Scientist: The target is a cold shock domain-containing protein from Terriglobia.

Target sequence: MPAGEQGGSVVTYFEAKGFGFLRPDDGGRDIFFHVSRLTEGLATELRPGTRVLYELGMDRTGKMAASSVRIAPAE

Starting nanobody, numbered sequentially along the chain: QLQLVESGGGLVQAGGSLRLSCTASGSADLMGWFRQGPGKEREFVAVISDDSSIIYYVDSVKGRFTISRDNAKNTLYLQMNSLKSEDTAVYYCAAIRYGEDDFRLYWGKGTRVTVSS

Computed backbone of the complex, before any changes:
């Protein structure tokens, strides 16, 4: 796993609007993501429970949104 | 550049109500609220789509908070009822504008809410 990536799962994905939320594996707050930041995998795979790897944004207002998301490889 | 200005924060007794407003300098595809309590990380509270067809709340506020927007005024609201001490936080307005293959995220400077016992 590349440095800075964290594991999580999709909570919900609103296909018509292209955004959703993921939950960190370590039990954190839900993290916003937009489909435009999906770097690997297909948007049609974004369903509740889908395993993802993600990185958080580093803006001055905090880490509020995933800066990148990718579908986790099988196993 | 989109500017967001929050208002409506203040001191309120537990069990009370407060309504937050956020005025945007232009339109946005998504708008939402985040908050940061003392000693805590900023957390998501609620989001609403431009046509209000999609609304999503964090579990801890469901049934107590109501998000809405008035697109004619470019204004976002958060009605907070049955307030608890755990709701004490700085509340931040957030907005997203979609581009063709990306999005831009904008933040306000926050409004403070203090819930006293």
């Amino acid at each position: 796993m590349p440095a800075g990536e964290q594991g999580g799962s999709v909570v919900t994905y609103f296909e018509a609007k292209g955004f959703g939320f993921l939950r960190p594996d370590d039990g954190g707050r839900d993290i916003f993501f937009h489909v435009s930041r999906l770097t690997e995998g297909l948007a049609t795979e974004l369903r509740p429970g889908t395993r993802v790897l993600y990185e958080l944004g580093m803006d001055r207002t905090g880490k509020m949104a995933a800066s990148s998301v990718r579908i986790a490889p099988a196993e | 550049q989109l500017q967001l200005v929050e208002s409506g924060g203040g001191l309120v007794q537990a069990g009370g109500s407060l309504r937050l407003s956020c005025t945007a300098s232009g339109s946005a595809d998504l708008m939402g609220w985040f908050r940061q309590g003392p000693g805590k990380e900023r957390e998501f509270v609620a989001v609403i789509s431009d046509d209000s067809s999609i609304i999503y709340y964090v579990d801890s506020v469901k049934g107590r908070f109501t998000i809405s927007r008035d697109n004619a005024k470019n204004t976002l609201y958060l009605q907070m009822n049955s307030l608890k001490s755990e709701d004490t936080a700085v509340y931040y307005c957030a907005a997203i504008r979609y581009g063709e293959d990306d999005f831009r995220l904008y933040w306000g400077k926050g409004t403070r809410v203090t819930v006293s016992s």

All structures and binding effects here are computational predictions, with no experimental measurements behind them.

How would binding shift if the binder took on F103K?

Colleague: It is predicted to weaken. The binder's Phe103 rests against the target's Phe32, His34 and Arg37, and with lysine there is no reliable bound arrangement. Losing the ring and bringing a positive charge near Arg37 could both contribute. The starting design remains the parent, our best so far.

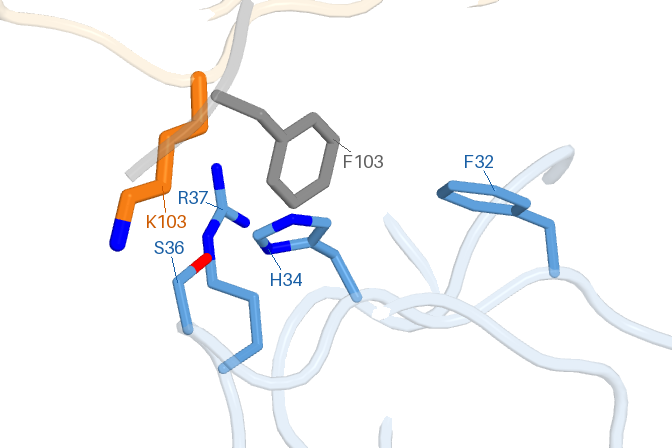
F103K is laid onto the parent's pose, with the old side chain gray, the new one orange, and target residues Phe32, His34, Ser36 and Arg37 blue. Throughout, dashed lines are the polar contacts of just the one model drawn; the discussion ignores those that don't recur across predictions.

Scientist: If the binder carried F103W, would its binding get stronger?

Colleague: No, it is expected to weaken instead. Tryptophan is still aromatic, yet this candidate cannot be placed on the target with confidence either. Perhaps the space by the target's Phe32, His34 and Arg37 suits a single ring better than the bulkier indole. Phe103 stays.

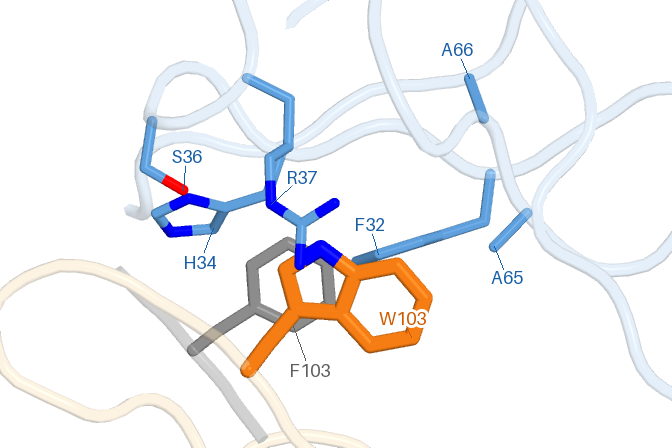
F103W is shown among target residues Phe32, His34, Ser36, Arg37, Ala65 and Ala66.

Scientist: What would you expect from D102F?

Colleague: Expect weaker binding. The binder's Asp102 forms a salt bridge with the target's Arg37, which an uncharged phenylalanine cannot do. That loss is a plausible cause, though the candidate's placement is too uncertain to say where the ring goes. The parent keeps its aspartate.

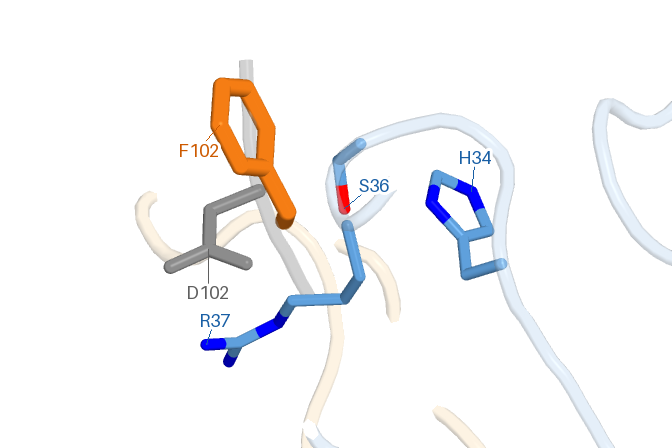
D102F appears beside the target's His34, Ser36 and Arg37.

Scientist: Does Y98L help or hurt?

Colleague: It helps predicted binding, so this candidate becomes the parent. The binder's Tyr98 hydrogen-bonds to the backbone of the target's Lys17 and leans on its His34. Leucine gives up that bond and lies against both residues, suggesting that a compact nonpolar group fits better here.

Other contacts shift too. The binder's Glu41 gains a salt bridge to the target's Lys63, while its Tyr56 and Phe103 reach the target's Val11 and Ala65, respectively. The binder's Leu30 leaves the target's Phe32, and its Asp51 loses a salt bridge to Lys17, so the benefit may not be purely local.

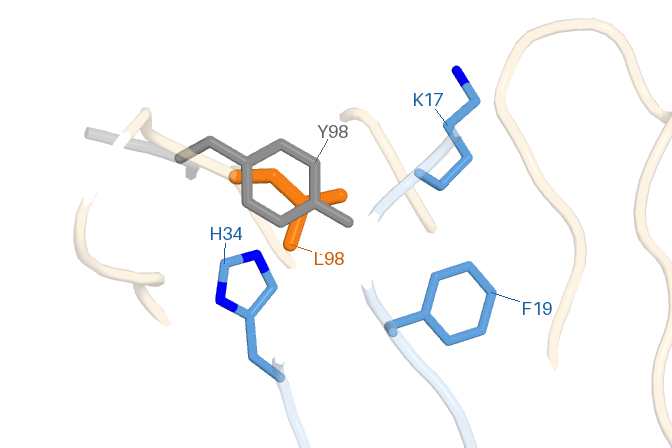
Y98L is shown with the target's Lys17, Phe19 and His34.

Scientist: Is G99L likely to make the binder stickier?

Colleague: Yes, it is predicted to be stickier, and Leu99 joins Leu98 in the parent. Glycine and leucine alike only graze the target's His34, so the local contacts don't explain the gain. Elsewhere, the binder's Arg42 picks up a backbone hydrogen bond to the target's Arg29. Replacing a flexible glycine might steady the loop, but that is conjecture.

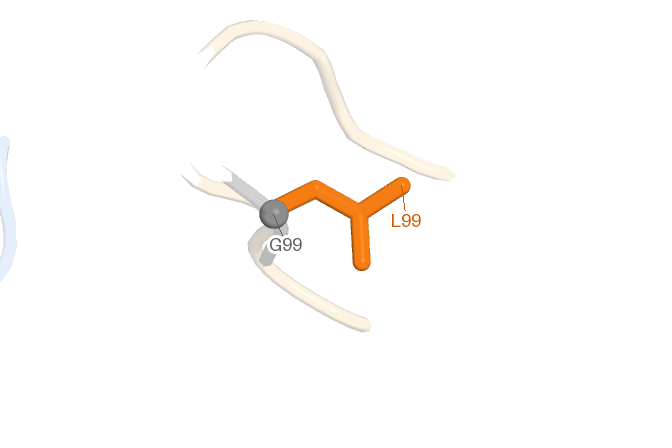
G99L is shown with no target residue near enough to be drawn.

Scientist: How would binding shift with I96F?

Colleague: It would likely weaken, according to the prediction, so Ile96 stays. Either side chain sits against the target's Phe32, and the contacts offer no clear explanation. The larger, stiffer ring finds no new partner and may simply fit less comfortably.

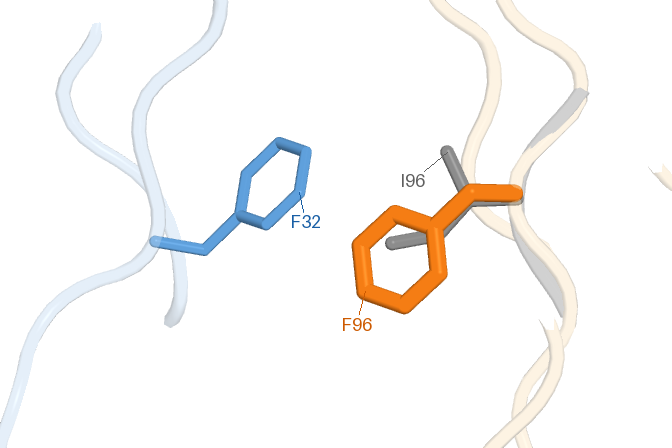
I96F is shown next to the target's Phe32.

Scientist: If the parent carried F103D, would it bind more strongly?

Colleague: No, predicted binding is far weaker, and the bound arrangement becomes uncertain. In this parent, Phe103 touches the target's Phe32, His34, Arg37 and Ala65. Aspartate might seem a partner for Arg37, but it lacks the ring's broad surface, and burying a charge is costly. Since lysine and tryptophan also lose out, both shape and nonpolar character probably matter.

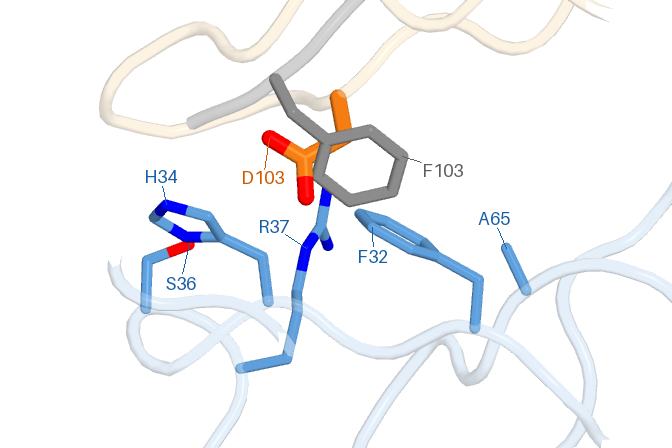
F103D is drawn with target residues Phe32, His34, Ser36, Arg37 and Ala65.

Scientist: What would you expect if Y56K were applied?

Colleague: Expect much weaker binding. The binder's Tyr56 nestles among the target's Val11, Thr12, Phe14 and Phe21 and hydrogen-bonds to its Asp30. With lysine, no dependable complex emerges. A flexible, charged chain presumably cannot cover that patch as a flat ring does, even with an aspartate nearby.

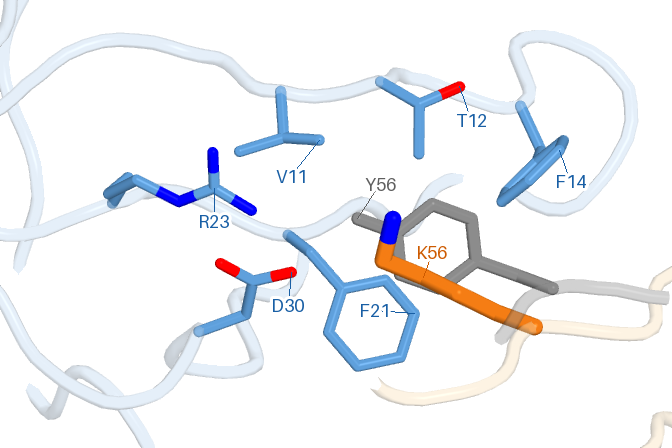
Y56K is shown among the target's Val11, Thr12, Phe14, Phe21, Arg23 and Asp30.

Scientist: And does Y56V help or hurt?

Colleague: It hurts predicted binding badly, again leaving the binder's placement in doubt. Valine is nonpolar, but it is probably too short to span the tyrosine's patch, and it has no hydroxyl to offer the target's Asp30. Being hydrophobic is apparently not enough, and Tyr56 stays.

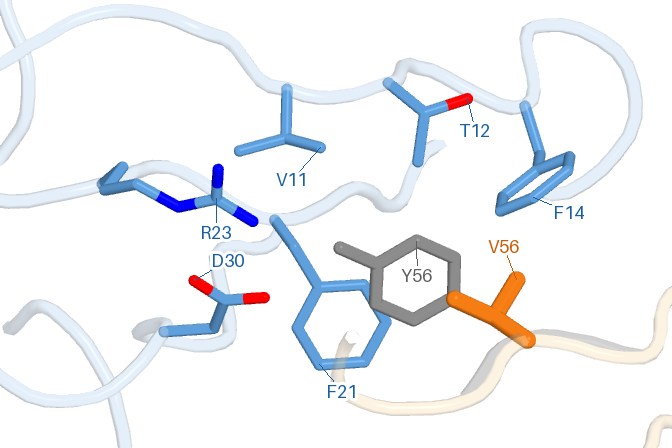
Y56V is overlaid on the parent's pose beside the target's Val11, Thr12, Phe14, Phe21, Arg23 and Asp30.

Scientist: Is L105F likely to make the binder stickier?

Colleague: Yes, far stickier in the prediction. The binder's Leu105 only brushes the target's Thr61 and Met64, whereas phenylalanine settles against Thr61 and reaches the target's Phe32. The ring seems to fill space that leucine leaves open, gaining an aromatic neighbour as it does. Although the backbone hydrogen bond between the binder's Arg42 and the target's Arg29 disappears, this candidate becomes the parent, carrying Y98L+G99L+L105F.

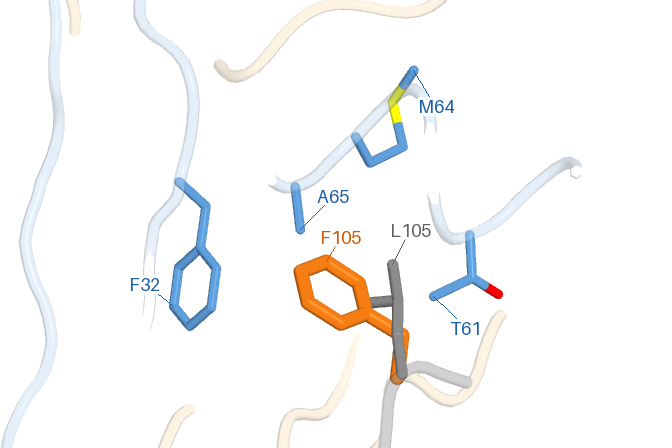
L105F appears with target residues Phe32, Thr61, Met64 and Ala65.

Scientist: How would binding shift if that parent took on I54H?

Colleague: It is expected to weaken. The binder's Ile54 lies against the target's Phe14, Lys17 and Phe19. Histidine keeps Phe14 and Lys17 but loses Phe19, and a polar ring probably matches this aromatic patch less well than a branched hydrocarbon. The binder's Arg42 regains its backbone bond to the target's Arg29, evidently without making up the difference. Ile54 stays.

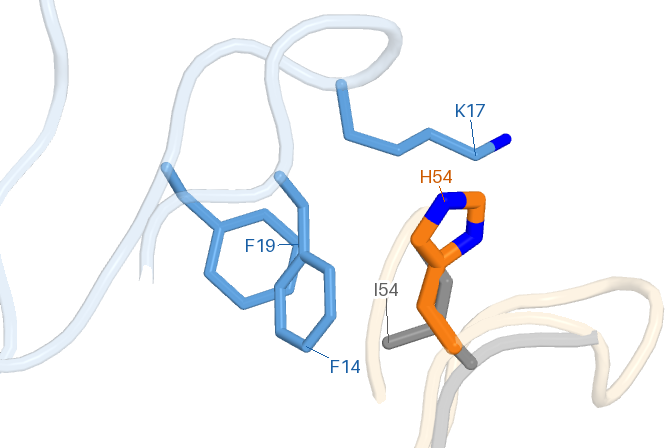
I54H is shown beside the target's Phe14, Lys17 and Phe19.

Scientist: If the binder carried S49D, would its binding get stronger?

Colleague: No, computed binding stays about the same. The binder's Ser49 hardly reaches the target's Lys17, while aspartate presses against it and forms a salt bridge. The cost of pulling water away from the charges may cancel the attraction, and the binder's Asp50 may already satisfy that lysine. The substitution is not carried forward.

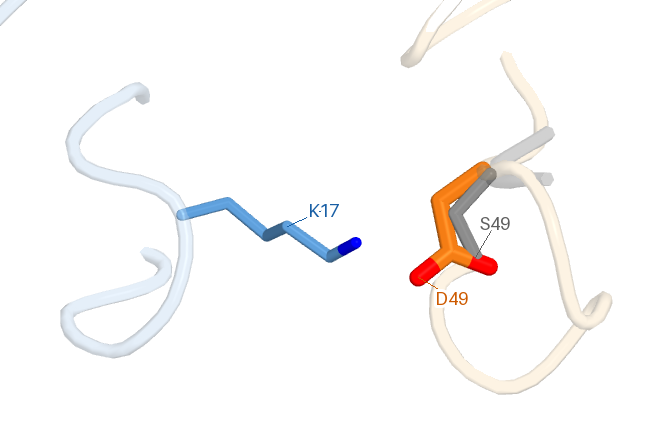
S49D is drawn with the target's Lys17.

Scientist: What would you expect from F105Y?

Colleague: Expect far weaker binding. Like the parent's Phe105, tyrosine touches the target's Phe32, but it trades the target's Thr61 for Met64 and Ala65. The binder's Glu41 also gains a salt bridge to the target's Arg29, so the contacts alone don't account for so large a drop. One possibility is that the added hydroxyl is shielded from water without a hydrogen-bond partner and displaces the ring. Phe105 stays.

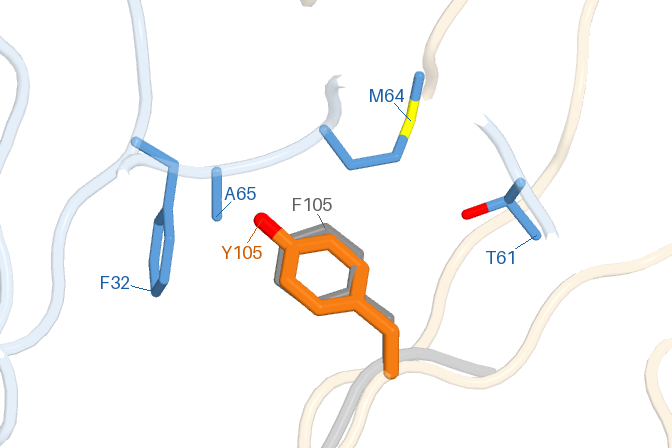
F105Y is shown among the target's Phe32, Thr61, Met64 and Ala65.

Scientist: Does L98H help or hurt?

Colleague: It is predicted to hurt a great deal. In the current parent, Leu98 rests on the target's Lys17. Histidine hydrogen-bonds to that residue's backbone, and both touches and hydrogen-bonds to the target's His34. Meanwhile, the target's Phe19 loses contact with the binder's Ile54 and meets its Val47, and the binder's Arg42 recovers its backbone bond to the target's Arg29.

Tyrosine and histidine both make hydrogen bonds at position 98, and both trail leucine. Those bonds may not repay the ones given up with water, so Leu98 remains the preferred residue.

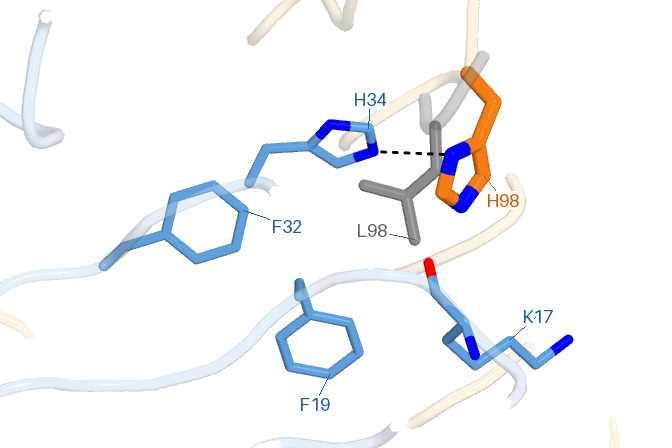
L98H appears beside target residues Lys17, Phe19, Phe32 and His34.

Scientist: Is L99S likely to make the binder stickier?

Colleague: No, predicted binding is essentially unchanged. In this parent, Leu99 makes a backbone hydrogen bond to the target's His34, and serine does the same. With such different side chains performing alike, and glycine trailing leucine earlier, the backbone's shape may be what matters here. The parent keeps leucine.

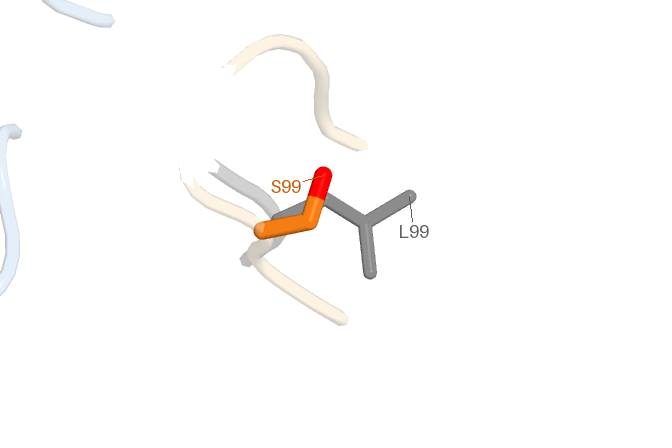
L99S is shown without target residues, as none lies close enough to draw.

Scientist: How would binding shift with Y56R?

Colleague: It is predicted to weaken sharply. Arginine still touches the target's Thr12 and Phe21, but loses the tyrosine's contacts with Val11 and Phe14 and its hydrogen bond to Asp30. It also puts a positive charge near the target's Arg23, which probably repels it, and the binder's Ile54 slips off the target's Lys17. As with lysine and valine, losing the ring and its hydroxyl is the likely common problem.

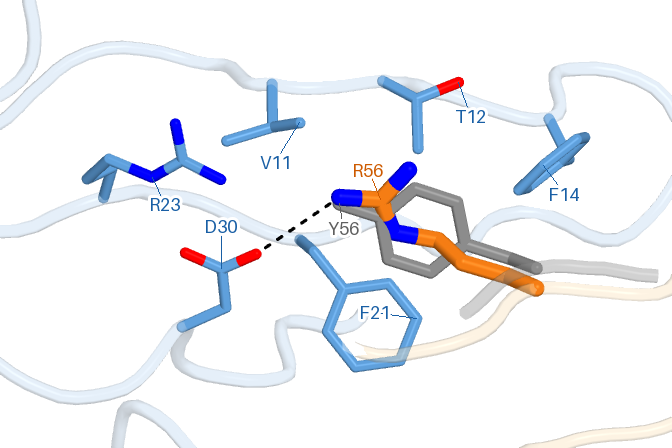
Y56R is drawn with the target's Val11, Thr12, Phe14, Phe21, Arg23 and Asp30.

Scientist: If the binder carried I54F, would it bind more strongly?

Colleague: No, modelled binding weakens instead. Phenylalanine keeps the isoleucine's contact with the target's Phe14 but loses Lys17 and Phe19. The binder's Tyr56 also comes away from Phe14, suggesting that the larger ring crowds its neighbour. The parent keeps Ile54.

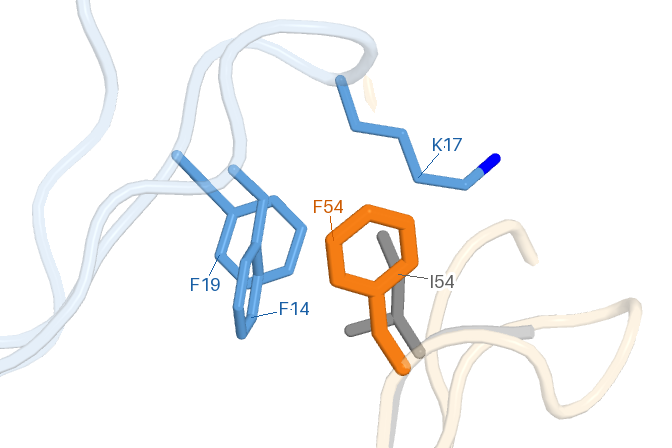
I54F is shown with target residues Phe14, Lys17 and Phe19.

Scientist: Which candidate is best overall?

Colleague: The one carrying Y98L+G99L+L105F. It is predicted to bind far better than the starting design, and its interface is modelled with confidence.

Its sequence is: QLQLVESGGGLVQAGGSLRLSCTASGSADLMGWFRQGPGKEREFVAVISDDSSIIYYVDSVKGRFTISRDNAKNTLYLQMNSLKSEDTAVYYCAAIRLLEDDFRFYWGKGTRVTVSS

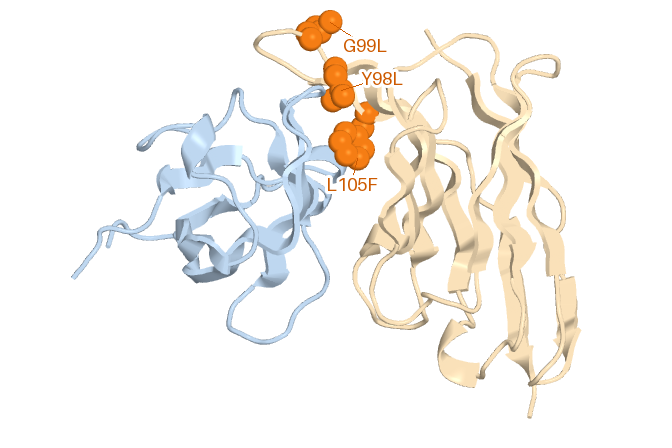
The whole final complex is shown with the target pale blue, the binder pale orange, and the side chains from Y98L+G99L+L105F as orange spheres.

Scientist: So what does this target want from a binder?

Colleague: The predictions favor well-fitted, largely nonpolar side chains over the aromatic residues of the target's strands. The binder's Tyr56 covers the patch around the target's Phe14 and Phe21 while bonding to Asp30. Its Phe103 and Phe105 both meet the target's Phe32, and phenylalanine is the best residue tried at each position. Branched aliphatic residues are favored alongside them: Ile54 against the target's Phe14, Lys17 and Phe19, Ile96 against Phe32, and Leu98 against Lys17. Binder position 99 accepts leucine or serine, with glycine looking less suitable.

Acidic residues complement the target's positive charges, and the binder's Asp102 appears worth keeping opposite Arg37. Its Glu41, Asp50 and Asp59 pair with the target's Lys63, Lys17 and Arg23, respectively, though no candidate tests their worth.

The predictions argue against charged or small residues at binder position 56, charge or extra bulk at 103, rings at 54 and 96, polar rings at 98, and a hydroxyl on the ring at 105. They favor a close nonpolar fit more consistently than an added hydrogen bond or salt bridge.